# Designing a nanobody against Csm2

The target was the CRISPR system Cms protein Csm2 from Syntrophobacterales: MSKQSVKGPLDEHVETFKKELRRLDELTADRLVEIARVVGEDLKVRDIKLNQIRRFLDGVRKVEADLSRRDADFSRVRDKIVLLQPKLAYAAGRHSELRKFAEILEAAVRSGAEKEENFWKLLRFIEGVIAYHRFYGGKES

The starting nanobody, numbered sequentially along its chain, was: QVQLQESGGGLVQAGGSLRLSCAVSGITFSRLVFYWYRQAPGKQRELVAIIVGEYHAAYADSAKGRFTISRDNTKNTVYLQMDNLKPEDTAVYYCNAENLIGSYWGQGTQVTVSS

Here is the predicted structure of the unmutated complex.
Amino acid sequence: MSKQSVKGPLDEHVETFKKELRRLDELTADRLVEIARVVGEDLKVRDIKLNQIRRFLDGVRKVEADLSRRDADFSRVRDKIVLLQPKLAYAAGRHSELRKFAEILEAAVRSGAEKEENFWKLLRFIEGVIAYHRFYGGKES
Amino acid sequence: QVQLQESGGGLVQAGGSLRLSCAVSGITFSRLVFYWYRQAPGKQRELVAIIVGEYHAAYADSAKGRFTISRDNTKNTVYLQMDNLKPEDTAVYYCNAENLIGSYWGQGTQVTVSS
């Protein structure tokens, strides 16, 4: 089946979600989870495997670990958050079906790099996307 | 040390109900996504329900309309209310907690539904 013939739940929402995710500090927890559900389902519909975004996910885990340290300083970690962007671009370059996902996450990462509160919402969002991907039957590899 | 402890399983007559509990310790409860899985003898483990945050639940087709997942953050406990049970619901039920870093499993609780 051709990739361009596959419709997904994200198709009609990319621009709206990008606008909302650019301002993570303005999103309620409920709305964040609702967006994560739609994105997670779309990843499954497009047959995305989690290993296709492994470098991005590893980068997020490293930032979380750094920010969880007692002596953490957001200004010292901010560059690592910004550097998540090329990991998304790498994944989308190798797998064109990830293009819409990468656009959504680019907006969220930009917001997550602005202040620590937004990074924690970014983390919750990513965890939600992965959870729903798994729920809808998505595979790691 | 993270522990998940299921309870509430047992033998029940078809059409009956059970409520499973999963008590969580050793990790921040409110930051976890929770799943219930089940595994019948000779079959692969299958997802039954998920809860994301406090209120966002979803269900496998086999569970829709009969099972309800919920959580109580004050008791650090996740529940699976199972109604209108059928013999094909017979399985070991597992609580699973997940964040980006890890996935944590309970030991399981047996549910047996007699006809």

All structures were predicted, and each mutation's effect was inferred from the computed interface rather than measured.

## Step 1: p.Tyr35Phe/p.Val52Leu

The binder's Tyr35, in CDR1, lay against target Ala131 and Arg134, while its Val52, in CDR2, met target Val33 and Tyr132. The predicted binding call for this pair was a loss, so the starting design remained the template.

Phe35 kept both partners, but Leu52 traded Tyr132 for target Gly128. The longer side chain may have fitted poorly, though the missing hydroxyl at position 35 could also have mattered.

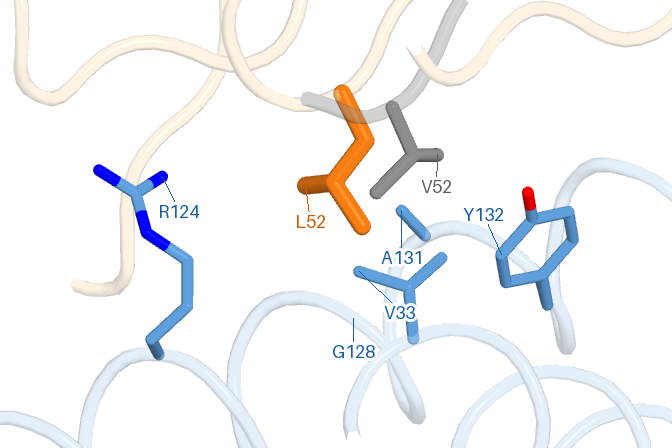
p.Val52Leu near target Val33, Gly128 and Tyr132, with the old side chain gray, the new one orange and target residues blue. Here and below, any dashes link polar atoms that lie close in one sampled model; only those that persist from model to model count as bonds in the text.

## Step 2: p.Val33Asp/p.Val52Leu

The binder's own Val33, in CDR1, rested on target Ala131, and its Val52 on target Val33 and Tyr132. With both mutations, the target was predicted to find the nanobody a far looser partner, and the template stayed.

The model could not place this variant reliably. Burying a carboxylate against alanine would probably be costly, but Leu52 may have shared the blame.

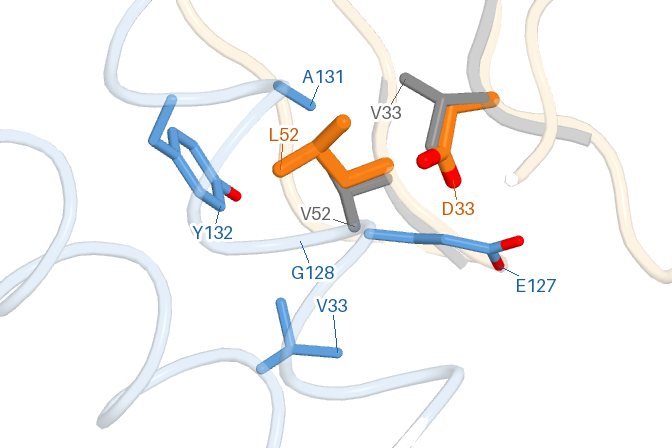
p.Val33Asp/p.Val52Leu laid onto the template's pose, near target Val33, Glu127, Ala131 and Tyr132.

## Step 3: p.Gly102Ile

The binder's Gly102, in CDR3, had no consistent contact with the target. Assessed computationally, the isoleucine variant fell far below the template and was dropped.

Ile102 found no lasting partner either, so contacts did not explain the loss. The loop may need a backbone shape that glycine adopts easily and a β-branched residue resists.

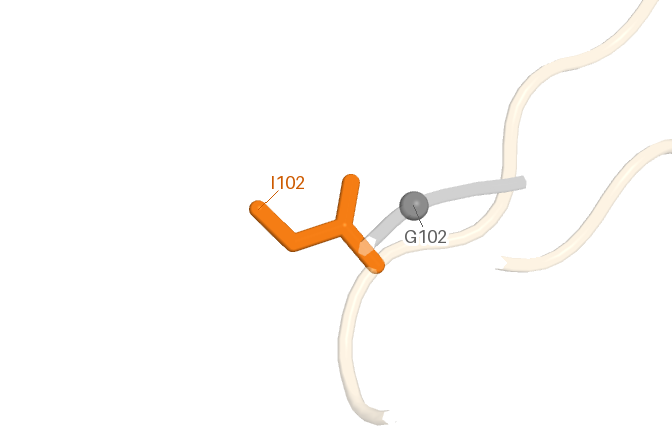
p.Gly102Ile, with no target residue close enough to be drawn.

## Step 4: p.Asn96Gln

The binder's Asn96, in CDR3, formed a hydrogen bond with target Arg134. The predicted call for glutamine was a loss, and asparagine stayed.

Gln96 only grazed Arg134, and the binder's framework Tyr37 also lost its hydrogen bond to that arginine. One extra methylene apparently put the amide out of register and disturbed a small polar network.

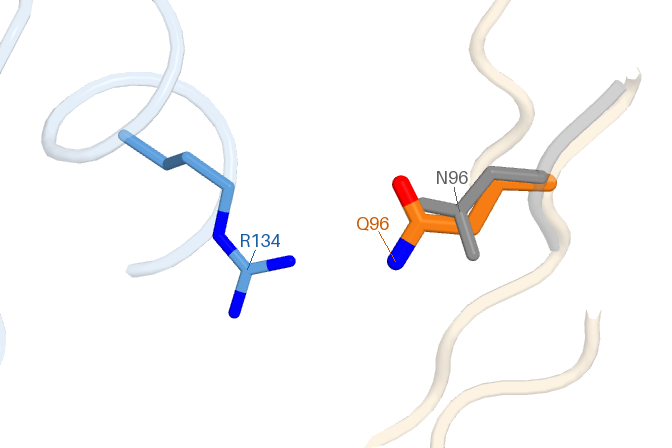
p.Asn96Gln beside target Arg134.

## Step 5: p.Ile101Leu

The binder's Ile101, in CDR3, only brushed target Arg61 and Glu64. With leucine there, the target was expected to find the nanobody a tighter partner, and this variant became the template.

Leu101 settled against both residues. Moving the branch one carbon outward probably let it reach the nonpolar stems of these charged side chains.

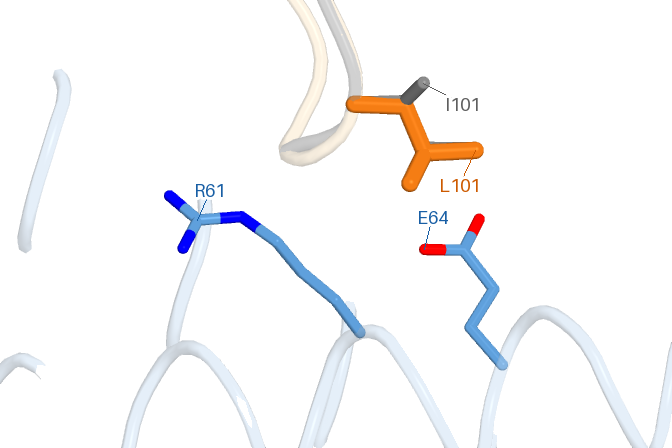
p.Ile101Leu beside target Arg61 and Glu64.

## Step 6: p.Val52Ile/p.His56Lys

In CDR2, the binder's Val52 met target Val33 and Tyr132. Its His56 hydrogen-bonded to target Asp30, including the backbone, and lay against target Val33 and Glu34. In the prediction, the double mutant greatly underperformed the template and was discarded.

No dependable pose emerged. Lysine might seem suited to acidic neighbours, but it may have failed to reproduce the ring's packing and bond geometry. Extra bulk at position 52 was another possible cause.

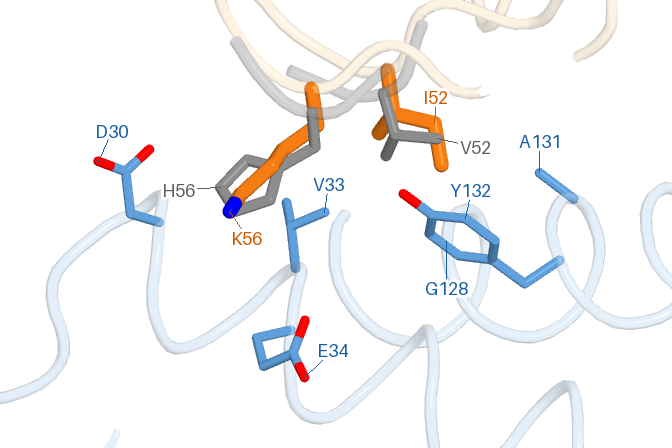
p.Val52Ile/p.His56Lys near target Asp30, Val33, Glu34 and Tyr132.

## Step 7: p.Ser103Gln

The binder's Ser103, in CDR3, made only glancing contact with target Arg134. The predicted call for glutamine was essentially no change, so the template was retained.

Gln103 lay along Arg134 and hydrogen-bonded to it. However, binder Leu100 lost its backbone hydrogen bond to target Glu127, and Leu101 slipped off target Glu64. These changes plausibly cancelled out.

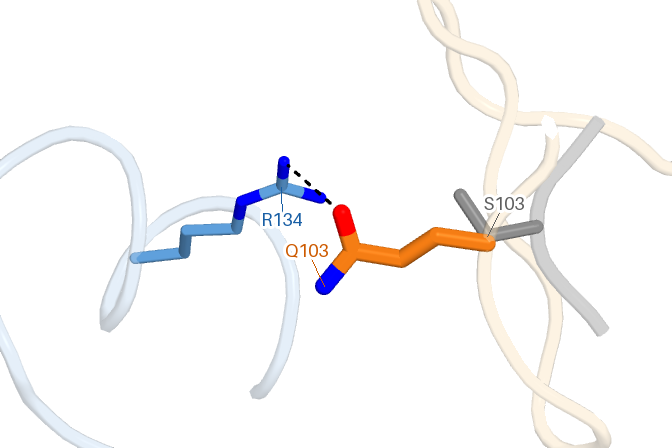
p.Ser103Gln beside target Arg134.

## Step 8: p.Tyr35Ser/p.Ile50Leu

The binder's Tyr35 covered target Ala131 and Arg134, and its Ile50, in CDR2, touched target Ala131 and Phe135. Together, these mutations were predicted to make a much looser partner and were not kept.

Ser35 hydrogen-bonded to Arg134, while Leu50 met target Tyr132 and Phe135. Neither now covered Ala131, and binder Leu101 lost target Arg61. The lost nonpolar packing was a likely cause, though the two mutations could not be separated.

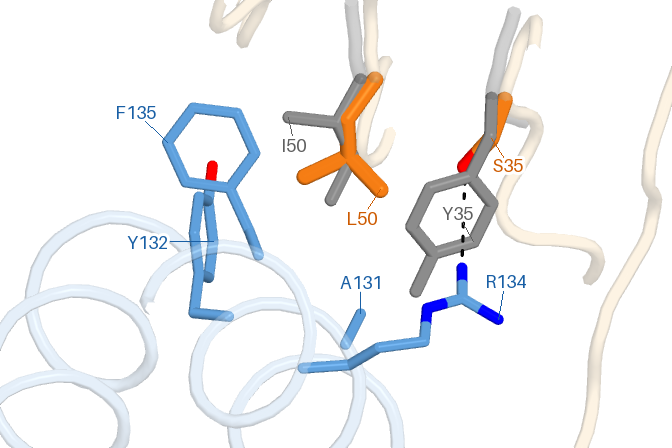
p.Tyr35Ser/p.Ile50Leu near target Ala131, Tyr132, Arg134 and Phe135.

## Step 9: p.Ile50Tyr

The binder's Ile50 sat against target Ala131 and Phe135. Assessed in the model, the tyrosine variant fared far worse than the template, which stayed.

The complex had no trustworthy pose. A large, rigid ring probably could not fit where isoleucine had nestled against the target helix.

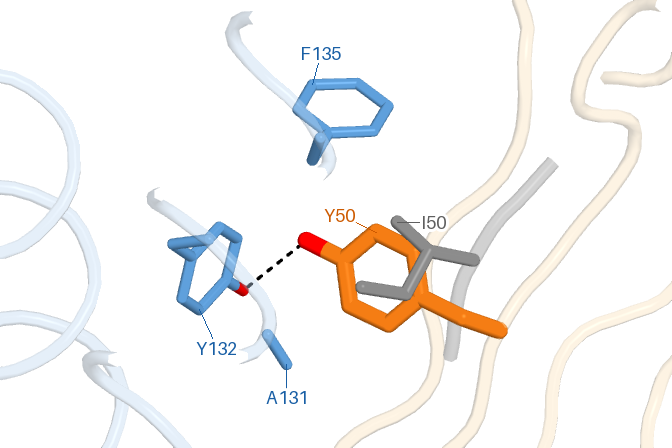
p.Ile50Tyr near target Ala131, Tyr132 and Phe135.

## Step 10: p.Tyr55His/p.Asn99Lys

The binder's Tyr55, in CDR2, skimmed target Asp30, and its Asn99, in CDR3, skimmed target Glu127. The predicted call was no real change, and the pair was not adopted.

His55 gained a hydrogen bond to Asp30, but Lys99 only brushed target Glu64 and Glu127. Polar contacts at an interface's edge compete with water, which may explain the lack of benefit.

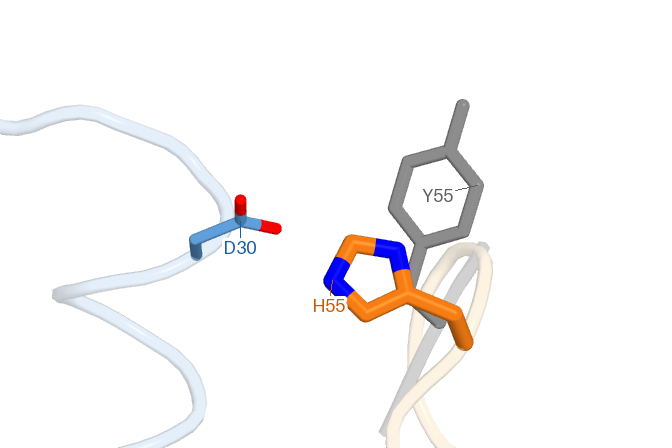
p.Tyr55His beside target Asp30.

## Step 11: p.Val52Leu

Here the binder's Val52, lying against target Val33 and Tyr132, was changed alone. The target was predicted to find this nanobody a far looser partner, so valine stayed.

Leu52 kept only Tyr132. In CDR3, Leu100 lost its backbone bond to target Glu127, and Leu101 lost target Arg61. The extra bulk seemingly shifted the whole binder, and may also have contributed in steps 1, 2 and 6.

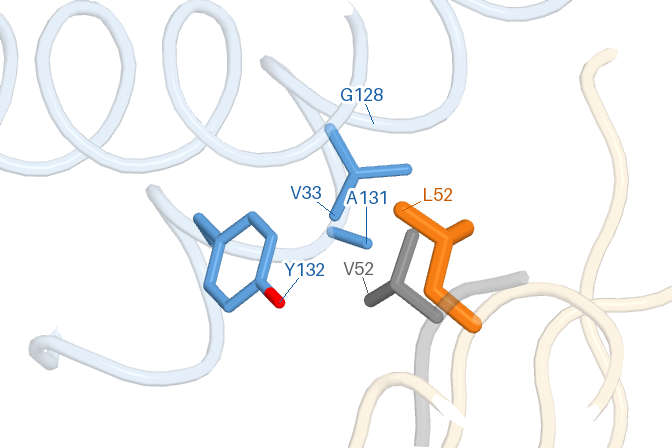
p.Val52Leu near target Val33, Gly128, Ala131 and Tyr132.

## Step 12: p.Leu100Pro

The binder's Leu100, in CDR3, nestled among target Val60, Arg61, Leu123 and Glu127, and its backbone hydrogen-bonded to Arg61 and Glu127. In the model, proline left the binder far behind the template and was rejected.

No reliable pose was found. Proline lacks both leucine's reach and a backbone NH, so it probably compromised packing and hydrogen bonding together.

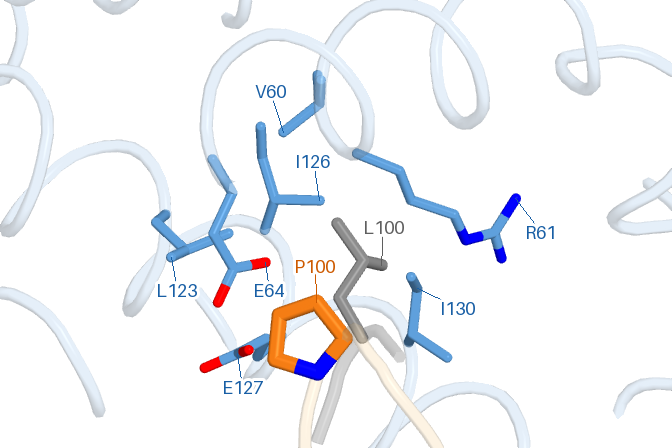
p.Leu100Pro laid onto the template's pose, near target Val60, Arg61, Leu123 and Glu127.

## Step 13: p.Gly53Leu/p.Tyr55His

In CDR2, the binder's Gly53 had no regular partner, and its Tyr55 only skimmed target Asp30. The predicted call was a gain, and both mutations entered the template.

Leu53 reached target Ala29 and Val33, whereas His55 made no stable contact. Binder Arg31 lost its packing against target Trp120. Newly buried hydrophobic surface at position 53 was the likeliest explanation, although that mutation was never tried alone.

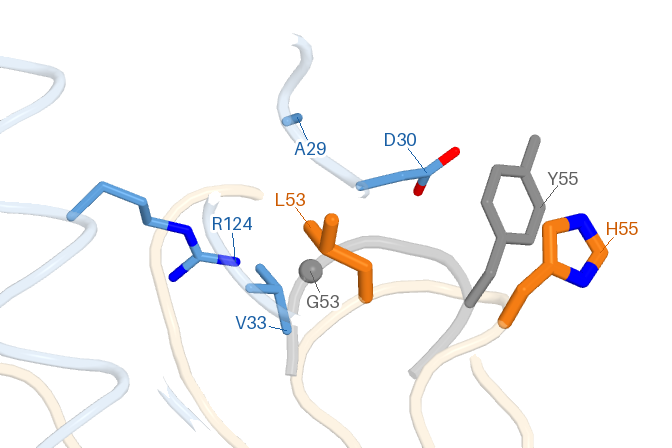
p.Gly53Leu/p.Tyr55His near target Ala29, Asp30 and Val33.

## Step 14: p.Glu98Tyr/p.Ser103Gln

In CDR3, the binder's Glu98 lay against target Arg134 and formed a salt bridge with it, while Ser103 grazed the same arginine. This pair was predicted to make a tighter partner, and both mutations were carried forward.

Tyr98 gave up the salt bridge and spread over target Glu127, Ile130 and Ala131. Gln103 merely brushed Arg134 and had made little difference alone in step 7. Tyrosine therefore probably drove the gain, its ring covering helix surface that suited it better than a charge.

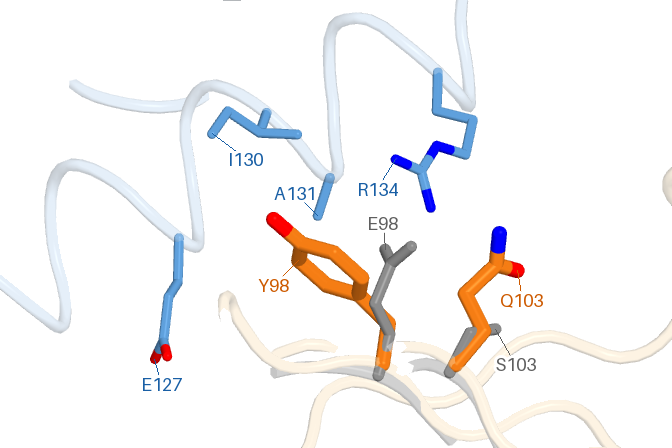
p.Glu98Tyr/p.Ser103Gln near target Glu127, Ile130, Ala131 and Arg134.

## Step 15: p.Tyr59Phe/p.Leu100Val

The binder's Tyr59, in CDR2, lightly touched target Phe135. Its Leu100 contacted target Val60, Arg61 and Glu127, with backbone bonds to the latter two. Assessed by prediction, the variant badly underperformed the template and was set aside.

Phe59 remained peripheral. Val100 met Arg61, Glu127 and target Leu123, but lost Val60 and the backbone bond to Glu127, while binder Leu101 picked up target Glu64. Valine's shorter reach was the more plausible cause, though it was not isolated.

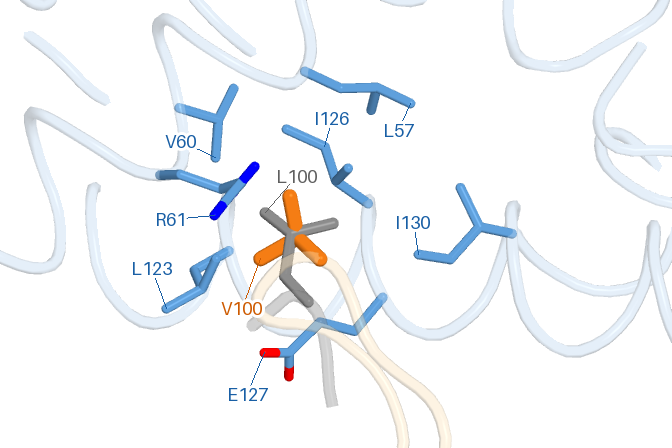
p.Leu100Val near target Val60, Arg61, Leu123 and Glu127.

## Step 16: p.Ile50Tyr

In the current template, the binder's Ile50 touched target Ala131, Tyr132 and Phe135. The predicted call for tyrosine was a large loss, and isoleucine stayed.

As in step 9, the model could not dock the variant convincingly. Improvements elsewhere had apparently not made room for the ring.

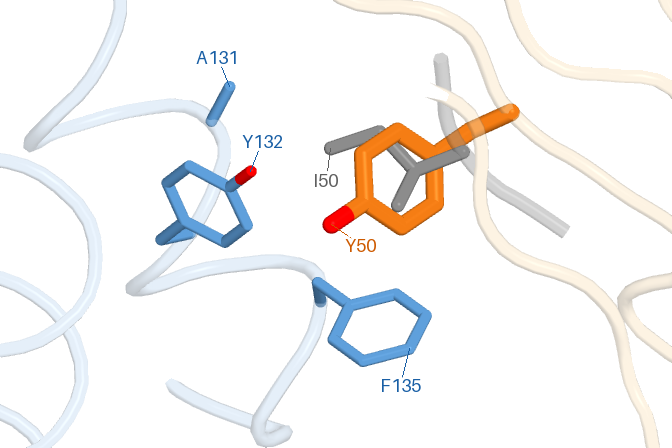
p.Ile50Tyr beside target Ala131, Tyr132 and Phe135.

## Step 17: p.Val33Phe/p.Leu100Tyr

The binder's Val33 rested on target Ala131, and its Leu100 held target Val60, Arg61 and Glu127. With both aromatics installed, the target was expected to find a looser partner, so the template stood.

Phe33 added target Arg124 and Glu127. Tyr100 reached target Leu123 and Ile130 and hydrogen-bonded to Glu64, but lost Val60 and both backbone bonds. Binder Arg31 gained a salt bridge to Glu127, while Tyr98 left Ala131. The added contacts apparently did not repay those displaced, and neither ring could be blamed alone.

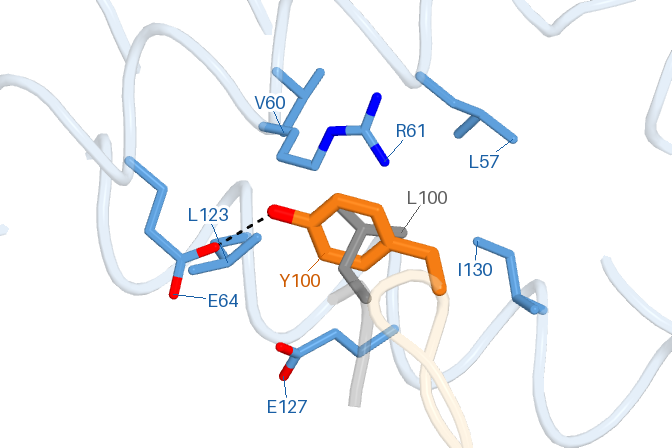
p.Leu100Tyr near target Val60, Arg61, Glu64, Leu123, Glu127 and Ile130.

## What this target wants from a binder

The best design came from step 14 and carried p.Gly53Leu/p.Tyr55His/p.Glu98Tyr/p.Ile101Leu/p.Ser103Gln. It had a confidently modelled interface and was predicted to bind far better than the starting nanobody.

Its sequence was: QVQLQESGGGLVQAGGSLRLSCAVSGITFSRLVFYWYRQAPGKQRELVAIIVLEHHAAYADSAKGRFTISRDNTKNTVYLQMDNLKPEDTAVYYCNAYNLLGQYWGQGTQVTVSS

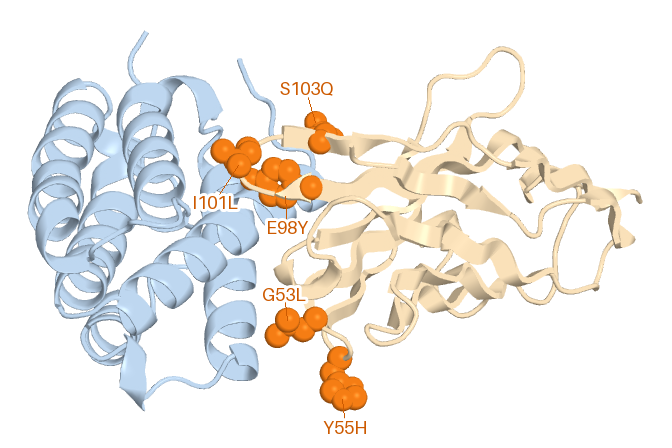
The final complex, with the target pale blue, the binder pale orange and side chains differing from the start as orange spheres.

The predictions favored closely fitted nonpolar packing on the target's helices. Around target Ala131, Tyr132 and Phe135, this meant compact Val33, Ile50 and Val52 in the binder, supported by Tyr35, Leu47 and Ala58. Larger side chains appeared useful where there was surface left to cover: binder Leu53 on target Ala29 and Val33, and binder Tyr98 on target Glu127, Ile130 and Ala131.

In CDR3, they favored Leu100 against target Val60, with backbone bonds to target Arg61 and Glu127, followed by Leu101 and a flexible Gly102. The retained polar contacts included binder His56 with target Asp30 and binder Arg31 with target Glu64. Asparagine was preferred to glutamine at binder position 96, although the salt bridge from position 98 to target Arg134 appeared dispensable.

The predictions argued against extra bulk at binder positions 50 and 52 and against replacing Leu100 or Gly102. Less directly, they disfavored a charge at binder position 33 or a small residue at 35. New peripheral hydrogen bonds offered little predicted benefit.